# Reshaping a minibinder against a Janibacter thiamine-binding domain protein

The starting design was a 93-residue minibinder with no settled way of sitting on its target, a thiamine-binding protein domain-containing protein from Janibacter. All structures and outcomes here were computed rather than measured, with each effect inferred by comparing predicted interfaces.

Target sequence: MLLAFSIAPSSPDAEGSYAEAVAAALRVVRDSGLPHDLGSMFTTIEGEWDEVMAVVKGCVDAMEPYGDRVGLVMKADIRAGRTGQMAAKIERVQGLLSQE

Starting binder: SRVERNFDIANKIAAKLLRIDEASPDPDDRITLDMYPTNESLTIVVRMRAERMKEAADIKGAAVAAVKEDGDPDRTLTIDIDFETNTITITIN

Predicted starting complex, target first:
Amino acid sequence: MLLAFSIAPSSPDAEGSYAEAVAAALRVVRDSGLPHDLGSMFTTIEGEWDEVMAVVKGCVDAMEPYGDRVGLVMKADIRAGRTGQMAAKIERVQGLLSQE
Amino acid sequence: SRVERNFDIANKIAAKLLRIDEASPDPDDRITLDMYPTNESLTIVVRMRAERMKEAADIKGAAVAAVKEDGDPDRTLTIDIDFETNTITITIN
Repeated sequence: MLLAFSIAPSSPDAEGSYAEAVAAALRVVRDSGLPHDLGSMFTTIEGEWDEVMAVVKGCVDAMEPYGDRVGLVMKADIRAGRTGQMAAKIERVQGLLSQE
Repeated sequence: SRVERNFDIANKIAAKLLRIDEASPDPDDRITLDMYPTNESLTIVVRMRAERMKEAADIKGAAVAAVKEDGDPDRTLTIDIDFETNTITITIN
């Protein structure tokens, strides 16, 4: 399955930045070993539901040192999981656009 | 934290959606969900085919059970079902 999510503390640090908190969460994603894409607004992970949700929960846990409040947005495509779904979805959309 | 509790509620509701998806033989039968677990509330937006909207009762049951297991008596649960957009919106405060 594919999960896209965005995570940040509700307030920036003293310098107006979310960067340290976001970096802590992205290390959890990187260390998971799951196929992933680190986008500018959303991170996408591919895997079985329990694997993917454990990573997202790890990201929530990593936010604790950075504040009491966490903003989390998640979007899941719950189709039966196949490795390579991210590449297949991108290719299908690009194929449709190229027909124009 | 409350965000962790809201995440756990969302995961329980989503587990029901996974069972519904696994029961579908149609490879084009998609269930999508958007989940917004915050410190104040949890919002889940479920989209599926019109033929699958009969599953709304099972999804409502999963939401009720998840809120009961959380155990906070101050929680409120709102479920909106829109048959024109084939959308179920679950709000837990």

Each mutant was built from, and compared with, the best design up to that point, called the working design. Changes always refer to the binder.

## 1. R30Y

R30Y put an aromatic ring in place of a binder loop arginine that had no assignable contacts. With this change, the binder was predicted to bind about as before. It still had no definite placement, so there was no interface to interpret, and the start remained the working design.

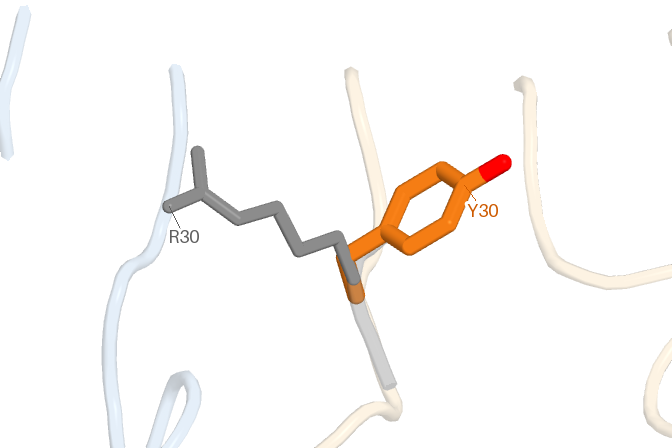
The R30Y site with the old binder laid onto the new pose, old side chain gray and new orange; target residues, blue in these close-ups, are here too distant to be drawn. The close-ups each come from a single predicted structure, whose polar contacts are dashed; the text counts only contacts that most of the models share.

## 2. D8T/L33S/E40D

D8T removed a charge from the first helix, L33S made a first-strand position small and polar, and E40D shortened a loop acid. None of the old residues had a reliable partner. The variant showed reduced predicted binding and was dropped. Its placement stayed uncertain, leaving no contacts to explain the loss.

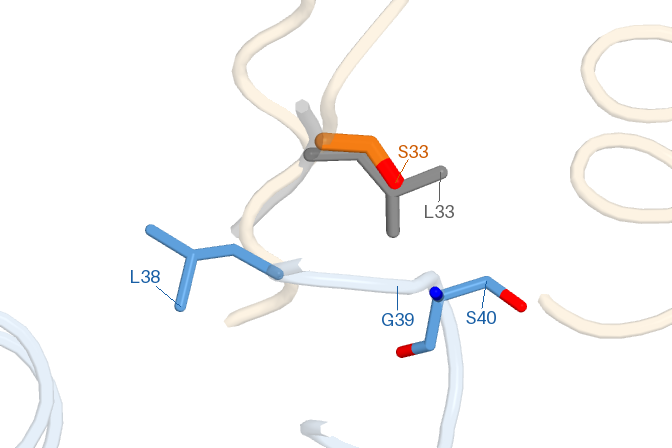
L33S, with the old binder laid onto the new pose, near target Leu38, Gly39 and Ser40.

## 3. A14G

A14G took a single methyl group off the first helix, where the alanine's contacts were undefined. Once it was made, the binder was expected to bind far more tightly, and this became the working design.

The complex now had a definite arrangement. The binder's first helix lay across target Trp49, Met53 and Lys57, while its first strand paired through backbone hydrogen bonds with the target strand carrying Met74 and Ala76. Binder Gly14 only grazed target Trp49. Glycine usually costs a helix some stability, so the likely benefit was room: even a methyl may have kept the helix from settling against the bulky indole.

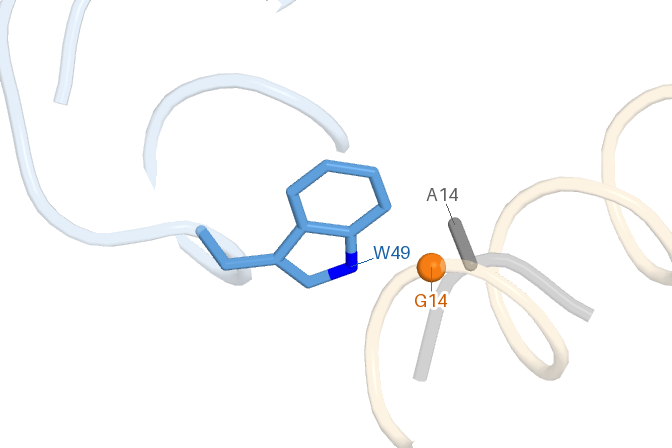
A14G beside target Trp49.

## 4. A10Y/N11I/T32W

A10Y and T32W introduced large rings, and N11I replaced an amide with a branched hydrocarbon. Binder Ala10 had brushed target Trp49, and binder Thr32 had brushed target Ala76 and Asp77. The asparagine had packed against target Met53 and made backbone and side-chain hydrogen bonds to Trp49.

The modelled complex was much looser than with the working design, and the changes were discarded. The binder lost its defined placement. Crowding or the lost amide could have been responsible, but the effects could not be separated.

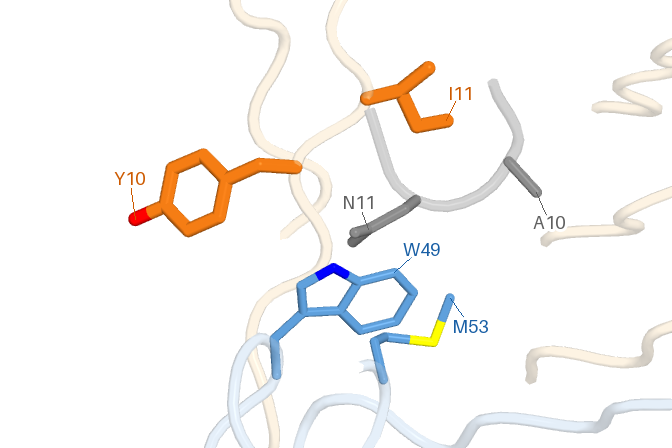
A10Y and N11I, laid onto the earlier design's pose, with target Trp49 and Met53.

## 5. G14M/A15M

G14M/A15M placed long side chains at adjacent helix positions that had only skimmed target Trp49. The binder was now predicted to bind much less readily, and the pair was not kept. No reliable arrangement remained. If alanine was already too large at binder position 14, methionine would plausibly obstruct the same approach, although A15M may have contributed.

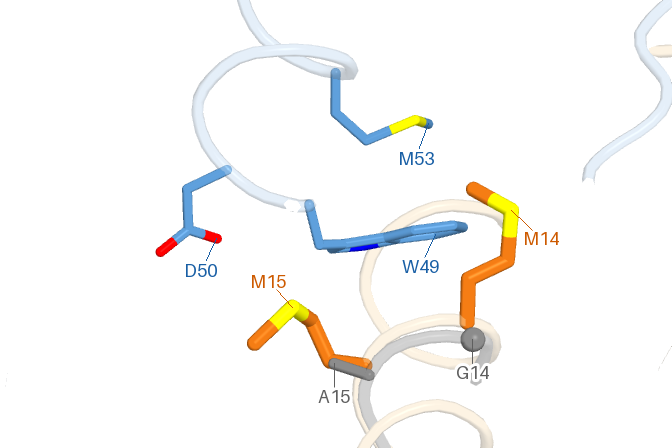
G14M and A15M with target Trp49, Asp50 and Met53.

## 6. D21P/Y36V

D21P replaced a loop aspartate that had rested on target Ile78, and Y36V a strand tyrosine that had lain against target Val73. The variant showed improved computed binding and became the working design.

The valine kept the contact with target Val73, while the proline had no consistent partner, so the contacts did not explain the gain. Proline may have stiffened the loop, or the β-branched valine may have favored the strand conformation.

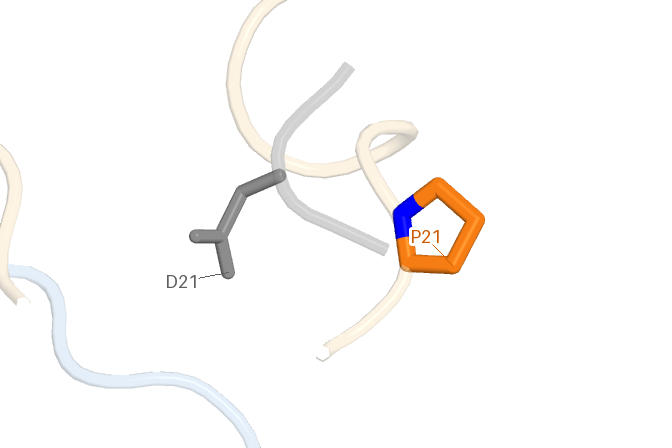
D21P, with the old binder laid onto the new pose and no target residue near enough to draw.

## 7. R30D

R30D reversed the charge of a loop arginine that had leaned on target Arg79 despite their like charges. With it in place, the binder was expected to bind as before, and the arginine stayed. The aspartate formed a salt bridge with target Arg79 but also sat near target Asp77. Beside this mixed pair, it probably just exchanged one repulsion for another.

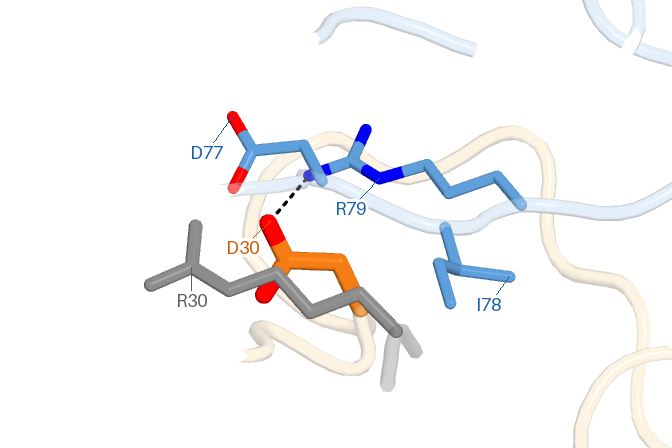
R30D with target Asp77, Ile78 and Arg79.

## 8. F7Y/L33I/M35R

F7Y added a hydroxyl to a helix ring nestled among target Met53, Val56, Lys57, Leu72 and Met74. L33I and M35R altered the pairing strand. There the leucine had bonded to the backbone of target Ala76 and touched Ile78, while the methionine had bonded to the backbone of target Met74 and packed against Trp49 and Met74.

The predicted complex was far looser, and the working design stood. The binder no longer docked in a definite way. Burying a hydroxyl or a charge in such greasy surroundings was a likely cause, though this mutant alone could not apportion the blame.

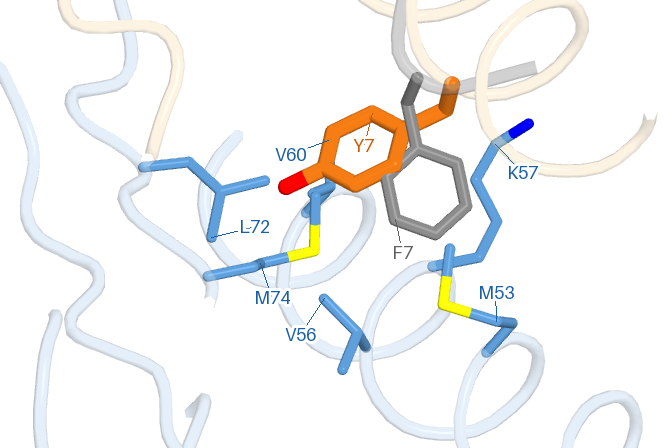
F7Y, laid onto the earlier design's pose, among target Met53, Val56, Lys57, Val60, Leu72 and Met74.

## 9. A15E/D34A/E40R

A15E added an acid where alanine had lightly touched target Trp49. D34A removed a strand aspartate's salt bridge to target Lys75, and E40R reversed a loop charge that had paired with target Arg69. Carrying all three, the binder was predicted to bind far less readily, and none was retained.

The new glutamate lay near target Asp50 and the new arginine near target Arg69, both like-charge pairings. Binder Ala34 scarcely reached target Met74 and Lys75, and binder Glu4 came off target Lys57. Spoiled charge complementarity across several sites was the probable reason.

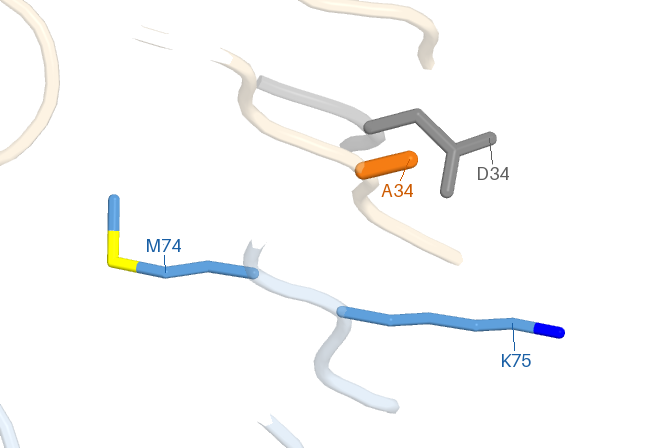
D34A with target Met74 and Lys75.

## 10. V3M/N11H/L18A

V3M/N11H/L18A ran along the first helix. The valine had just reached target Val70, the asparagine had engaged target Trp49 and Met53, and the leucine had packed against target Trp49 and Ile78. After these changes the binder was expected to bind more tightly, and all three entered the working design.

Binder Met3 packed against target Val60 and Val70. Binder His11 kept the backbone bond to target Trp49, lay against Trp49 and Met53, and gained a hydrogen bond to target Asp50. Binder Ala18 held only the tryptophan contact. The methionine's longer hydrophobic reach and the histidine's new bond were both plausible contributors, but neither was tested alone here.

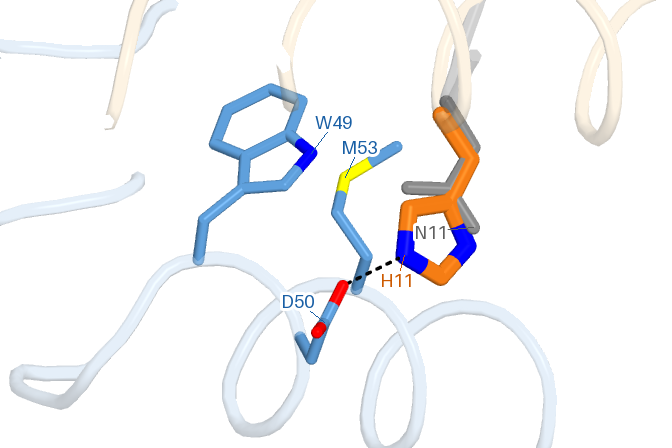
N11H with target Trp49, Asp50 and Met53.

## 11. M35L

M35L substituted a branched hydrophobe for the strand methionine lying against target Trp49 and Met74. The modelled complex was essentially no different, so methionine was kept. Leucine preserved both contacts and the backbone pairing. Binder Leu33 picked up target Trp49 and Ala76, while binder Val36 lost target Val73, suggesting that the strand repacked with little net effect.

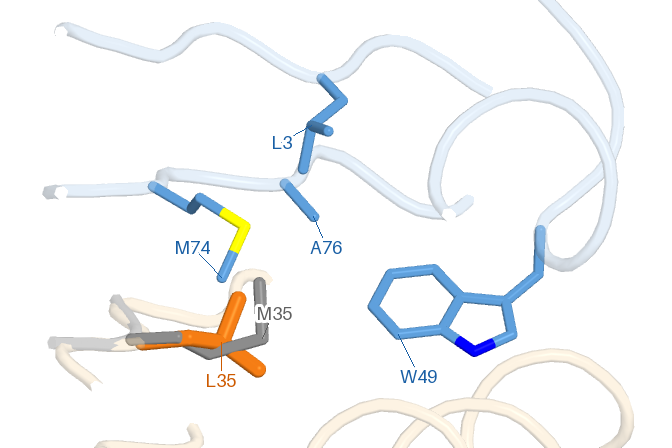
M35L with target Leu3, Trp49, Met74 and Ala76.

## 12. F7I/H11F/L33F

F7I removed the ring spanning the target's helix and strand, H11F replaced the histidine bonded to target Asp50, and L33F enlarged the leucine touching target Ile78. The variant showed greatly reduced predicted binding and was set aside.

Binder Ile7 reached only target Val60 and Leu72. Binder Phe11 kept its backbone bond and packed against target Met53 and Lys57, but lost the bond to Asp50. Binder Met3 and Glu4 also lost packing. In contrast, binder Phe33 spread over target Trp49, Ala76 and Ile78, and the preceding loop gained contacts. Those additions apparently could not compensate for a poorly seated helix.

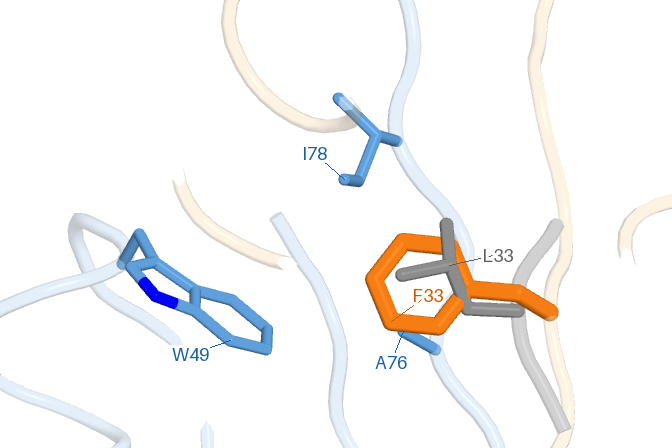
L33F with target Trp49, Ala76 and Ile78.

## 13. A15S/R30E/M35I

A15S added a hydroxyl at the edge of target Trp49. R30E reversed an arginine that by now formed a salt bridge with target Asp77, close to the positive Arg79 and Lys89. M35I replaced the methionine on target Trp49 and Met74. The binder was predicted to bind as before, and the working design was unchanged.

The serine grazed target Trp49 and Asp50. The glutamate paired with target Arg79 and Lys89 but approached Asp77, probably another electrostatic trade. The isoleucine kept its packing and backbone bond with target Met74 but lost Trp49. Small opposing effects may have cancelled.

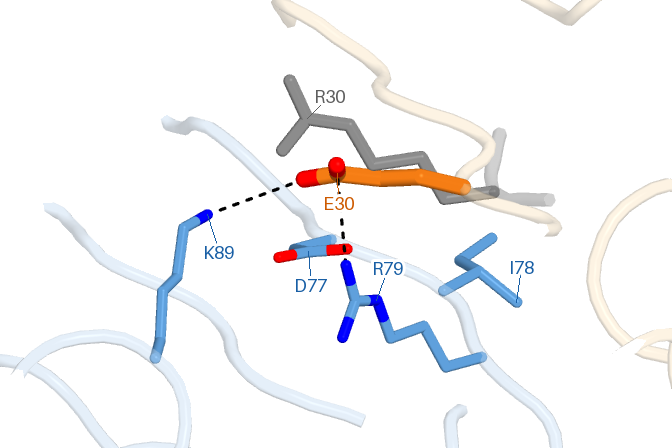
R30E with target Asp77, Ile78, Arg79 and Lys89.

## 14. M35R

M35R, this time alone, put a charge where methionine had packed against target Trp49 and Met74. With this change, the binder was expected to bind far more loosely, and it was rejected. The defined placement vanished. Since leucine and isoleucine had been tolerated, the likely problem was forcing a guanidinium group into a hydrophobic site. This change could have sufficed to undo mutant 8, leaving the effect of F7Y unresolved.

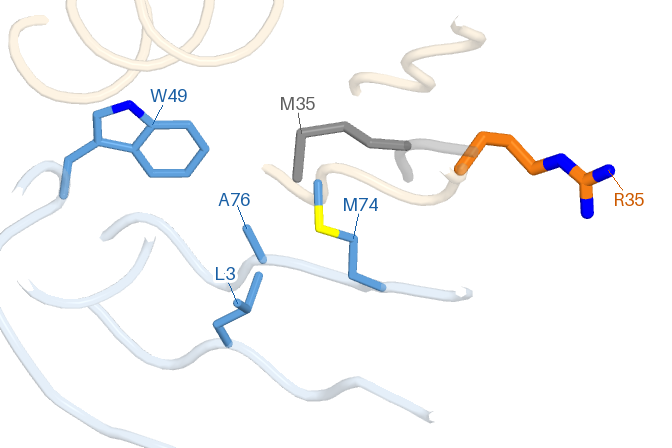
M35R with target Leu3, Trp49, Met74 and Ala76.

## 15. L33E

L33E introduced a charge on the same strand, where leucine had touched target Ile78 and paired with the backbone of Ala76. The computed complex was about as tight as the working design's, and leucine stayed.

Glutamate lost the side-chain packing but kept the backbone bond. Meanwhile, binder Leu17 reached target Ile78 and binder Glu22 formed a salt bridge with target Arg79. This position seemed to matter mainly through its backbone, with other residues able to cover the loss.

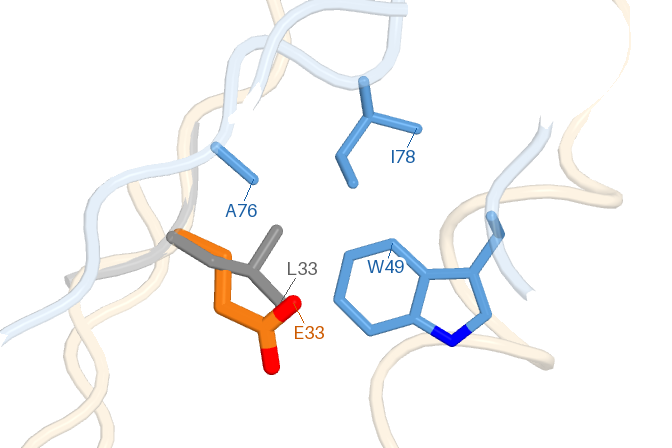
L33E with target Trp49, Ala76 and Ile78.

## 16. H11S

H11S shrank the helix residue that had packed against target Trp49 and Met53 and hydrogen-bonded to Asp50. The variant showed essentially unchanged predicted binding, and histidine was retained. Serine kept only the backbone bond to target Trp49, and binder Glu4 lost its packing on target Lys57. The histidine's extra contacts thus appeared dispensable, which argued against crediting them for the gain in mutant 10.

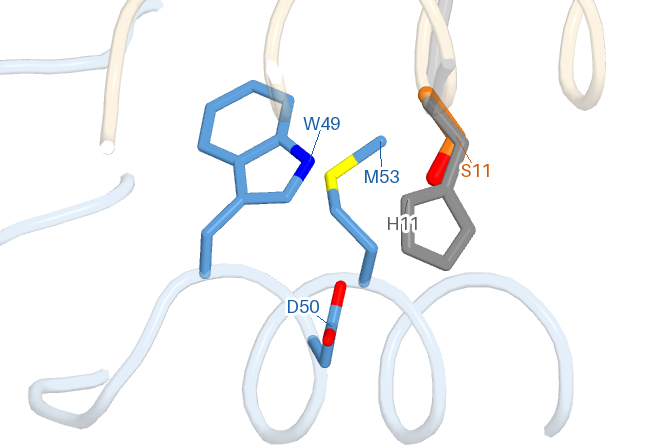
H11S with target Trp49, Asp50 and Met53.

## The final design and what the target wants

The best design was mutant 10, carrying V3M/N11H/A14G/L18A/D21P/Y36V relative to the start. It had a confidently modelled interface and far better predicted binding than the starting binder.

Final binder: SRMERNFDIAHKIGAKLARIPEASPDPDDRITLDMVPTNESLTIVVRMRAERMKEAADIKGAAVAAVKEDGDPDRTLTIDIDFETNTITITIN

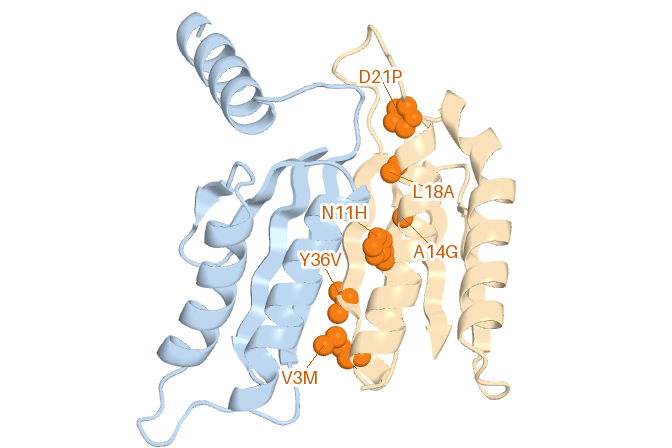
The whole final complex, with the target pale blue, the binder pale orange and side chains that differ from the start as orange spheres.

The predictions favored a binder that laid a helix across the target's hydrophobic face and paired a strand alongside it. Binder Ile31, Leu33 and Met35 made backbone bonds to target Ile78, Ala76 and Met74, respectively. Binder position 35 needed a hydrophobic side chain, whereas position 33 accepted glutamate.

On the binder's helix, the clearest preference was for glycine at position 14, probably to leave room for target Trp49. Binder Phe7 bridged the target's helix and strand, and binder Met3 extended the packing to target Val60 and Val70, although both positions were varied only in combinations. Binder position 11 accommodated the polar asparagine, histidine and serine, while hydrophobic replacements appeared only in losing combinations.

Around this core, the favored design set binder Asp8, Asp28, Asp34 and Glu40 against target Lys57, Arg92, Lys75 and Arg69, respectively, while either charge served at binder position 30. The predictions argued most directly against a side chain at binder position 14 and arginine at 35. Less directly, they argued against crowding target Trp49, giving up the binder's ring at position 7, and trading salt bridges for like-charge neighbors.